# Shaping a nanobody for a glutaredoxin surface

A surface that mixes carboxylates with nonpolar side chains poses a chemical problem: covering it pushes away water, which suits the nonpolar groups but costs the charged ones their partners. Here that surface belongs to a glutaredoxin from Aerococcaceae, and the binder is a nanobody.

Target sequence: MKAILYYSDKCPDTPPFVEALKAQNIDYDSINIMASMKNLKEFLALRDQKEAFLPIKAAHQAGVPVLKWGDQFIFDLEELSDL

Starting nanobody: QVQLVESGGGLVQPGGSLRLSCAASGRSISGLNLNWVRQPPGKGLEWVSGILGRNGTQVYADSVEGRFTIIRDNDKKMVYLQMTSLKTEDTAVYYCAKDIELLRRRLESGGSEGQGTQVTVSS

The two are predicted to dock like this:
């Protein structure tokens, strides 16, 4: 199953997250939420639908970078070692 | 992998207080998003509180804000839920979890380690 990274190229957390993904040799597609309104709307629909984002929304955070792996959402790079 | 085991539940009267504990093993919990989730009798899972891994931001469902406090102790690998002003509506099995959707699937398939801790608020 191929993972999807949702990210912003304006977010300083993105580069270390990507380095960790490469170190774990994880195959993924990338969606830059800043690249188009279509990408942003796709991400926002996900963010509004999935319960994994409940604490993220409660904290008023964007929720990127995040790796979607099937039904699992990985927000912090320390969690990547659990894959 | 991190393993999470809940404890500290019990029977309390309305208006009472109780502190739940979530013991983590297998790895550091620094940097993990961790949540308390509850299942009232005959109902589905309800998210209660979370603590964000990087900055320690504490977040709460509207129904418990002002009454419950989530606390993380990275050195002891513990997360706590300090509950006060308890109401009968708070009666539920309480779970500690990283991922709410994975917890739901695990419970639907018959459960595993981390069977939750029962809180009963009753006169």
């Amino acid at each position: 199953m191929k993972a999807i990274l949702y990210y912003s190229d304006k977010c300083p957390d993105t580069p270390p997250f990507v380095e960790a993904l490469k170190a774990q040799n994880i195959d993924y597609d990338s969606i830059n939420i800043m690249a188009s309104m279509k990408n942003l709307k796709e991400f926002l629909a996900l963010r509004d639908q999935k319960e994994a984002f409940l604490p993220i929304k409660a904290a008023h955070q964007a929720g990127v970078p995040v790796l979607k792996w099937g039904d699992q959402f990985i927000f912090d790079l320390e969690e990547l070692s659990d894959l | 992998q991190v393993q999470l085991v809940e404890s500290g539940g019990g029977l309390v009267q309305p208006g009472g207080s109780l502190r739940l504990s979530c013991a983590a093993s297998g790895r550091s919990i620094s940097g993990l998003n961790l949540n308390w989730v509850r299942q009232p009798p005959g109902k589905g899972l309800e998210w209660v509180s979370g603590i964000l891994g990087r900055n320690g931001t504490q977040v709460y469902a509207d129904s418990v804000e002002g009454r419950f406090t989530i606390i993380r102790d990275n050195d002891k690998k513990m997360v706590y839920l300090q509950m006060t002003s308890l109401k009968t509506e708070d009666t539920a099995v309480y779970y500690c979890a990283k991922d709410i959707e994975l917890l739901r699937r695990r419970l639907e398939s018959g459960g595993s380690e981390g069977q939750g801790t029962q809180v009963t608020v009753s006169s």

All structures and binding effects here are computed estimates, untested by experiment. Numbering runs sequentially along each chain, without an antibody scheme. Mutations are always in the binder, and target residues are marked as such. Each mutant is built from and compared with the reference, the best design so far.

## The nonpolar patch and its neighbors

At the start, binder W47, L52 and V59 cover a helical patch formed by target L54, P55, A58 and A59. Binder I100, E101 and R104 gather around target E51, while binder R27, L32 and K98 face an acidic helix carrying target E78, E79 and D82.

What does V59I/I100R do? It is predicted to be severely damaging. In the reference, V59 rests against target P55, A58 and A59, and I100 against target E51. The mutant cannot be placed reliably, so its contacts are unknown. Isoleucine may crowd the patch, or arginine may fit poorly despite its complementary charge.

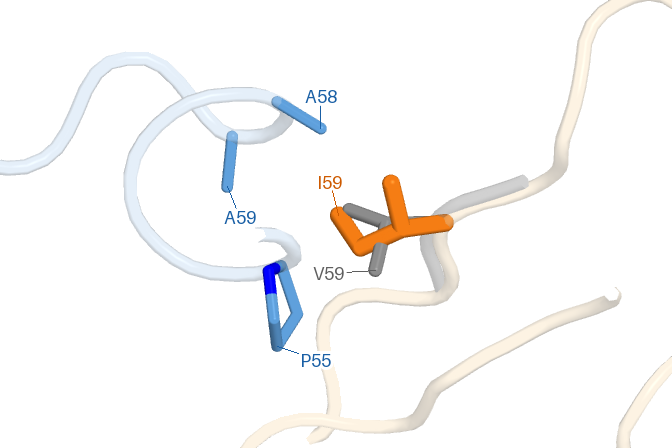
V59I beside target P55, A58 and A59, with the old side chain gray, the new one orange and target residues blue. Dashes in these pictures mark polar contacts in a single prediction; only those that persist from model to model count as bonds in the text.

How does L32H/V59K fare? This pair is also predicted to be highly damaging. L32 originally lies against target E79, and V59 on the nonpolar patch. No dependable binding geometry emerges. Placing a charged lysine against proline and alanines is a plausible cost, though histidine may contribute.

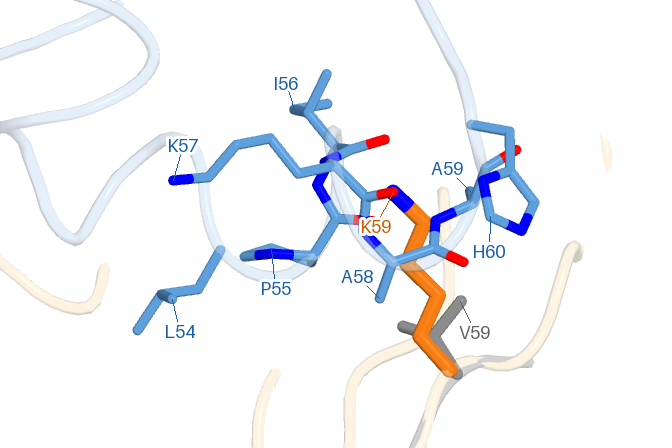
V59K laid onto the reference pose, beside target residues L54 through H60.

What follows from L52F/E101W? The prediction is strongly damaging. L52 touches target P55, while E101 lies against target K50 and E51 and hydrogen-bonds to the latter's backbone. The aromatic replacements may be too bulky for these sites, but the mutant's position is too uncertain to tell.

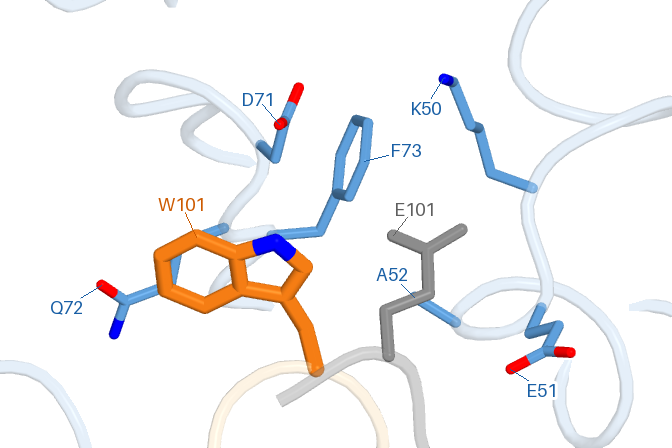
E101W near target K50, E51, A52, D71, Q72 and F73.

And L52Y/E101Y, at the same positions? Tyrosines are likewise predicted to be very damaging. The contacts with target P55, K50 and E51 give way to an unresolved interface. Rings that carry a hydroxyl thus offer no rescue, although neither pair reveals which position is responsible.

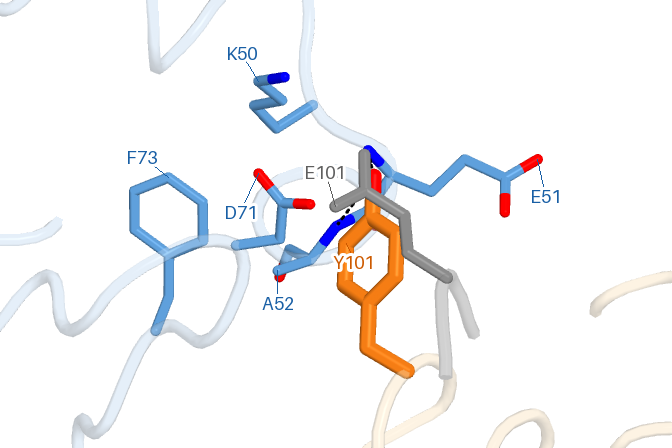
E101Y near target K50, E51, A52, D71 and F73.

What happens with K98H/D99M? It is expected to be severely damaging. K98 forms a salt bridge with target D82 in the reference, and D99 only grazes target F73. Histidine is shorter than lysine and mostly neutral, so it probably cannot keep that bridge, but there is no trustworthy complex to confirm this.

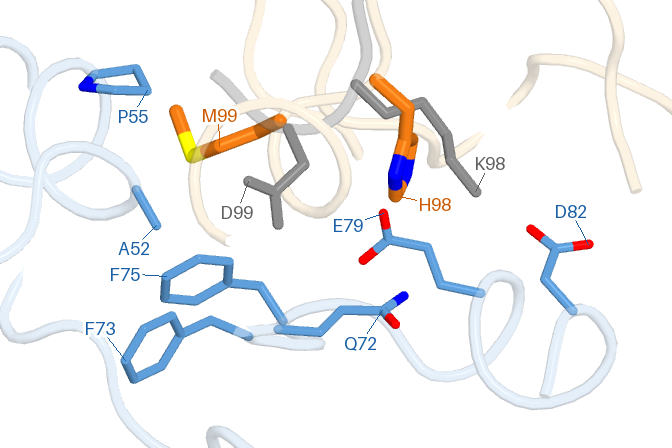
K98H and D99M laid onto the reference pose, with target residues including A52, F73, E79 and D82.

Where does R54T/V59A leave the design? It is predicted to be damaging, though less so than the preceding mutants. Threonine cannot reproduce the salt bridge from R54 to target D13, and alanine offers target P55, A58 and A59 less surface than valine. Either loss could matter, and the mutant's placement remains unclear.

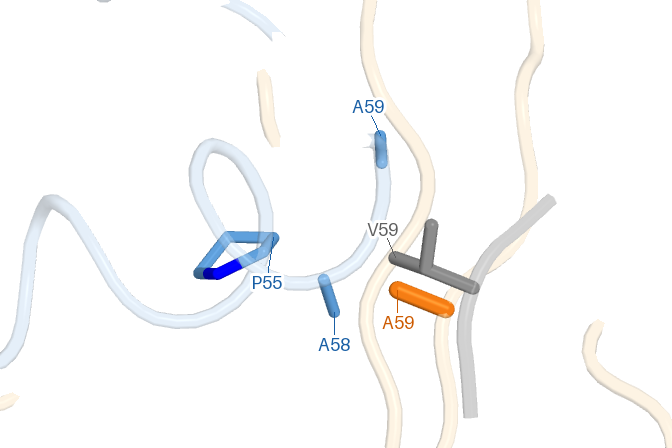
V59A beside target P55, A58 and A59.

## The acidic helix

What is the effect of L32N/R105H? It is predicted to be tolerated, with about no change, and the reference stays. L32's contact with target E79 becomes a glancing approach by asparagine, and histidine gives up R105's salt bridge with target D71. Meanwhile, K98 settles against target E79 and D99 hydrogen-bonds to the backbone of target F73, perhaps offsetting the losses.

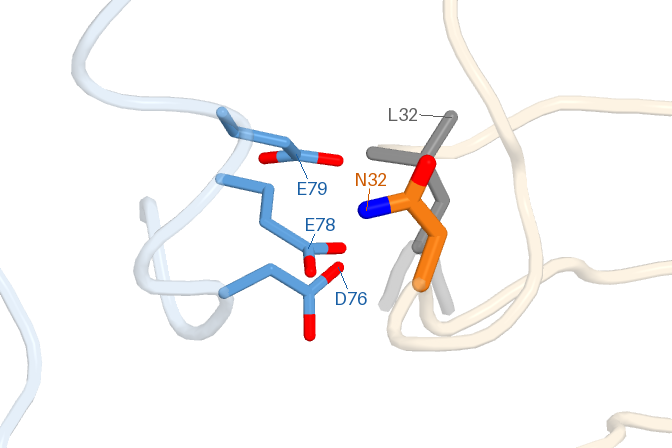
L32N near target D76, E78 and E79.

How does S30Y/L32R compare? It is predicted to be advantageous and becomes the reference. Where leucine touched target E79, R32 lies along target E78 and forms a salt bridge with target D82, although binder R27 loses its hold on target E78. Position 30 only brushes that glutamate, as serine or tyrosine. A positive charge facing the acidic helix is the likelier explanation, but the mutations are not tested separately.

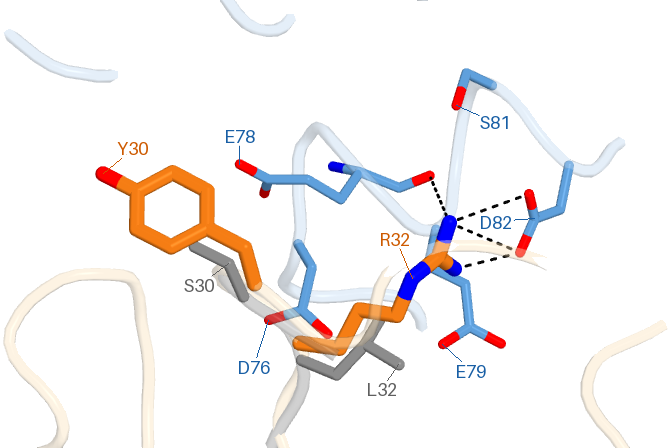
S30Y and L32R beside target D76, E78, E79, S81 and D82.

What comes of R27S/R106S? The prediction is again advantageous, and both mutations are carried forward. Position 27 exchanges a salt bridge with target D82 for a hydrogen bond, and L52 gains contact with target I56. Position 106 has no lasting target contact in either form. With R32 and K98 already paired with target D82, R27 may have been surplus charge, though the contacts do not clearly explain the gain.

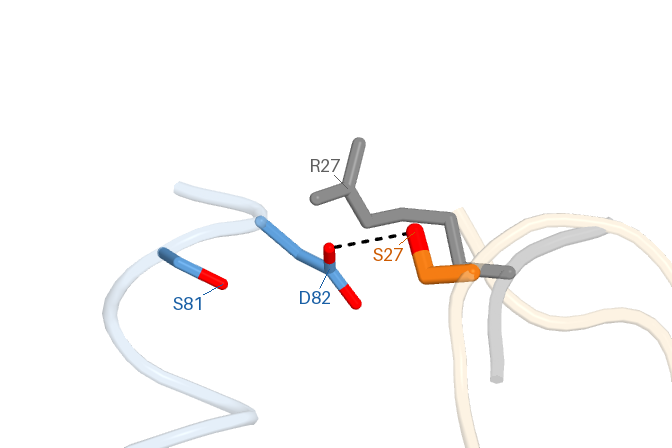
R27S beside target S81 and D82.

How does the new reference respond to R32L/L52V? The pair is predicted to be strongly damaging. R32 now makes salt bridges with target E79 and D82 and a hydrogen bond to the backbone of target E78, whereas leucine merely leans on target E79. K98 loses its contact with that residue. V52 keeps target P55 and trades target I56 for A59. The lost polar network seems the larger change.

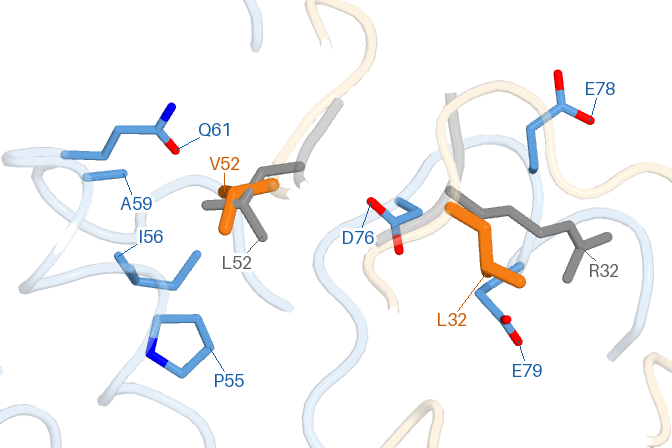
R32L and L52V with target residues including P55, I56, A59, E78 and E79.

What about R32L/R104L? This too is computed to be highly damaging. It removes both the arginine facing the acidic helix and the one paired with target E51, and no reliable arrangement of the complex results. Leucine can replace neither charge, so two separate anchors are probably weakened at once.

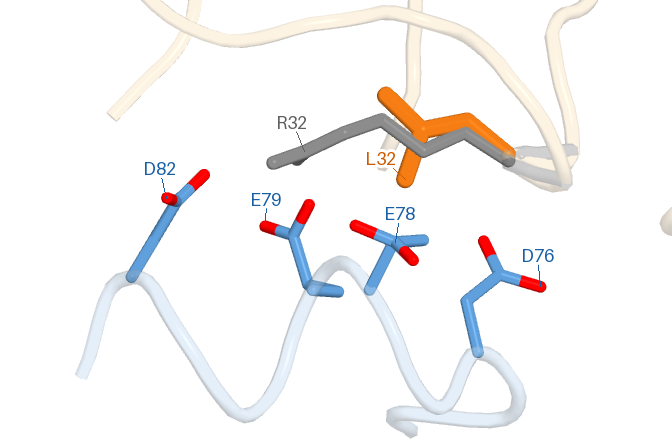
R32L laid onto the reference pose, near target D76, E78, E79 and D82.

## The helix from target E51 to A59

What does N33Y/L52V bring? It is predicted to be very damaging. N33 makes a backbone hydrogen bond to target D76, whereas tyrosine lies against target I56, F75 and D76. V52 again shifts from target I56 to A59. The added packing does not explain the result, although covering a carboxylate with a ring could carry a cost.

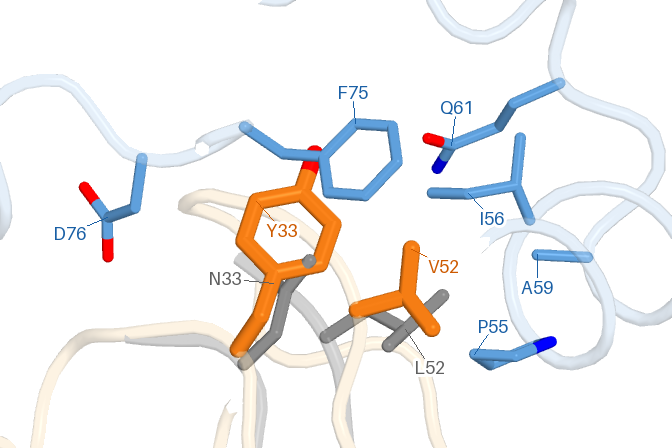
N33Y and L52V with target P55, I56, A59, Q61, F75 and D76.

How does L52V/E101S turn out? It is predicted to be advantageous and becomes the reference. V52 touches target P55 and A59 in place of P55 and I56. S101 gives up glutamate's packing on target K50 and E51 but still hydrogen-bonds to the latter. Elsewhere, R54 gains a salt bridge with target D76, while N33 loses its bond there and W47 leaves target A58.

Removing a negative charge beside target E51 plausibly relieves repulsion. L52V has now appeared with opposite outcomes, which suggests that its partner mutations make the difference and leaves its own effect unknown.

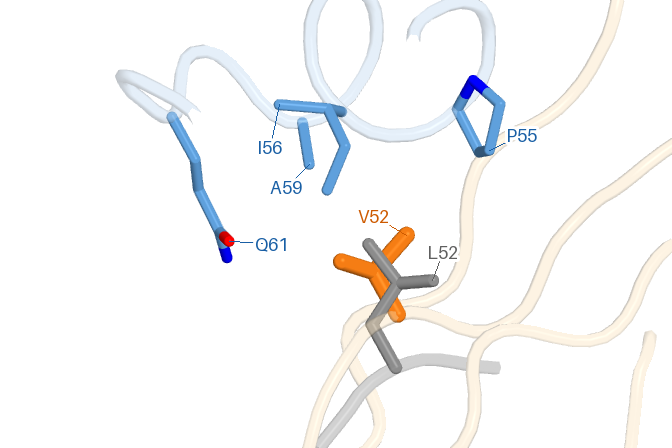
L52V beside target P55, I56, A59 and Q61.

What results from T57I/R104N? A severely damaging effect is predicted. Position 57 touches target A59 as either residue, but asparagine loses R104's salt bridge with target E51 and finds no steady partner. The bonds from S101 to target E51 and from R54 to target D76 also vanish. This points toward R104N without clearing T57I.

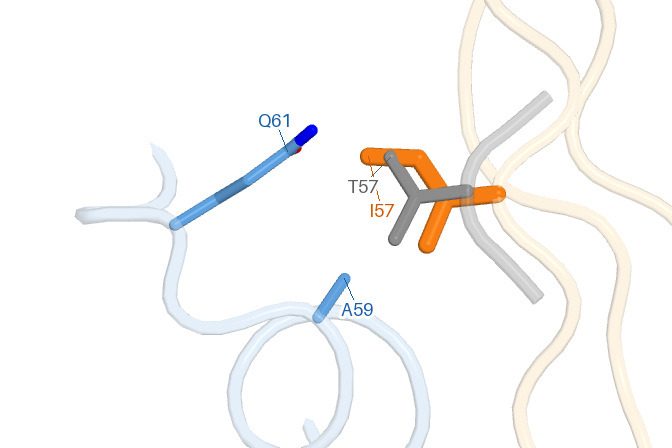
T57I near target A59 and Q61.

## Target D76 and the other acidic residues

How does R32K/R54D perform? It is predicted to be strongly damaging. Lysine pairs with target D76 and E78, giving up arginine's bridge to target D82 and its bond to the backbone of target E78. D54 loses the bridge to target D76, and S101 its bond to target E51. Reversing a charge near an acidic surface is probably costly, and lysine may not match arginine's hydrogen-bonding geometry.

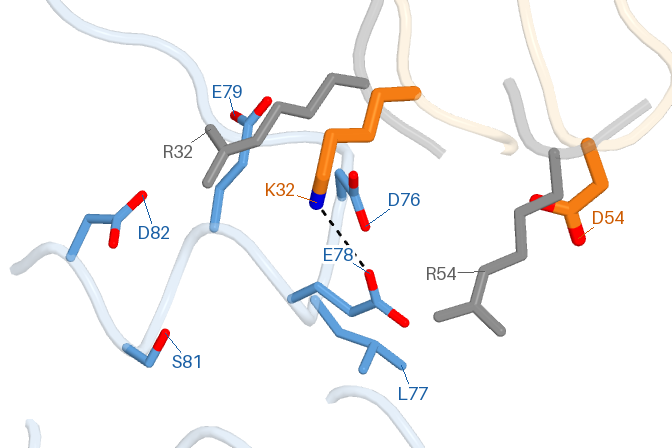
R32K and R54D with target residues including D76, E78, E79 and D82.

What does R54Y/K98H change? The expected effect is highly damaging. The reference uses R54 and K98 for salt bridges with target D76 and D82, respectively, and neither replacement carries a dependable positive charge. Losing both bridges is a reasonable explanation, although the model cannot settle where this mutant sits.

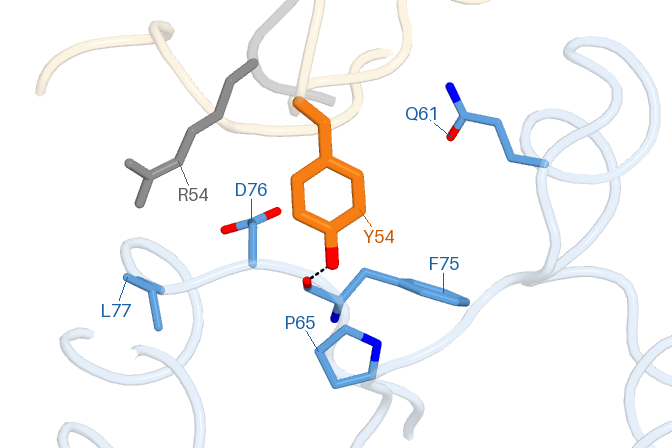
R54Y near target Q61, P65, F75, D76 and L77.

Where does V52L/R104L lead? It is predicted to be severely damaging. L52 keeps target P55 but loses target A59, and L104 scarcely reaches target E51, where arginine made a salt bridge. As in the mutant containing R104N, the bonds from S101 and R54 disappear too, suggesting that R104 helps hold the wider interface in register.

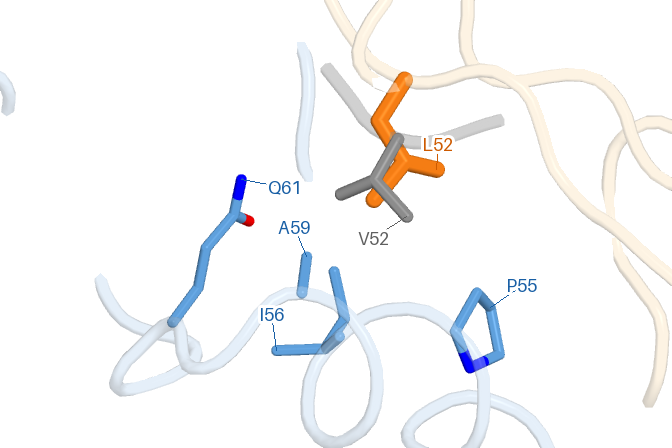
V52L beside target P55, I56, A59 and Q61.

What is the outcome of R54N/S101Y? The pair is predicted to be very damaging. Asparagine loses the bridge to target D76 and makes no stable contact. Y101 leaves serine's partner, target E51, to lie against and hydrogen-bond with target D71. These new contacts apparently do not repay the losses.

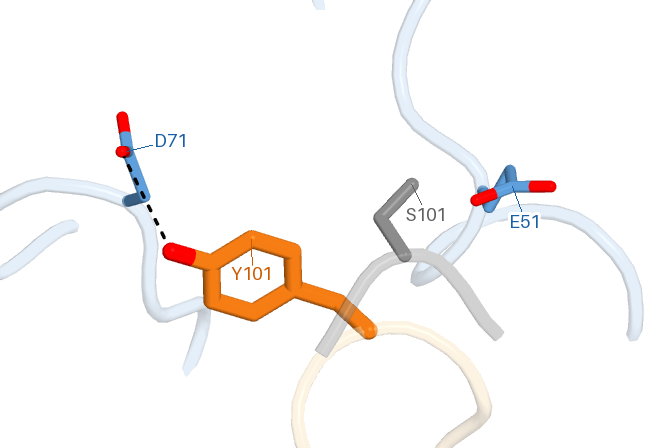
S101Y with target E51 and D71.

How does Y30S/R32L fare? Restoring these starting residues is predicted to be strongly damaging. Y30 only skims target D76 and E78, and serine has no steady contact. L32 rests on target D76 and E79 without arginine's polar bonds, while R54 switches from target D76 to D13. Since position 30 touches so little, losing R32 is the more probable cause.

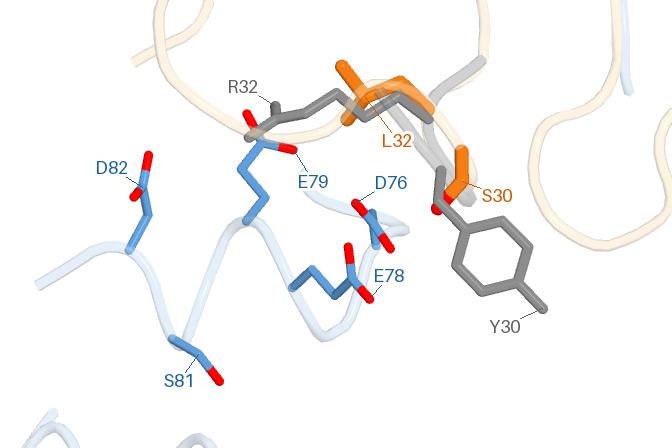
Y30S and R32L beside target D76, E78, E79, S81 and D82.

## The whole interface

The best design overall is R27S/S30Y/L32R/L52V/E101S/R106S. Together these mutations are predicted to be highly advantageous over the start, and the interface is modeled with confidence.

Final sequence: QVQLVESGGGLVQPGGSLRLSCAASGSSIYGRNLNWVRQPPGKGLEWVSGIVGRNGTQVYADSVEGRFTIIRDNDKKMVYLQMTSLKTEDTAVYYCAKDISLLRRSLESGGSEGQGTQVTVSS

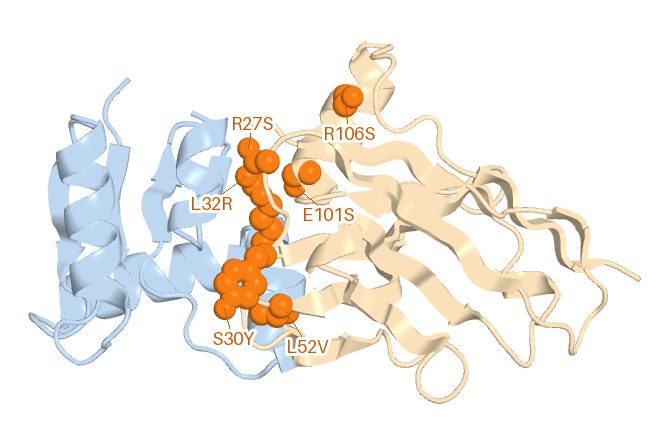
The final complex, with the target pale blue, the binder pale orange and side chains that differ from the start as orange spheres.

The predictions favor long, positive side chains aimed at particular carboxylates: R32 and K98 at target D82, R54 at target D76, and R104 at target E51. Placement seems to count for more than total charge, since the arginines at binder positions 27, 105 and 106 are removed in mutants predicted to be tolerated or advantageous.

On the nonpolar patch around target P55, they favor compact hydrophobic residues at binder positions 52 and 59, alongside the unchanged W47. Next to target E51, they favor keeping I100 and placing a small, neutral hydrogen-bonding residue at 101.

Because every mutant pairs two mutations, these preferences are inferences. Within that limit, the predictions argue against aromatic rings at binder positions 33, 52 and 101, against changing the size or charge of V59, and against giving up the positive charge at 32, 54, 98 or 104.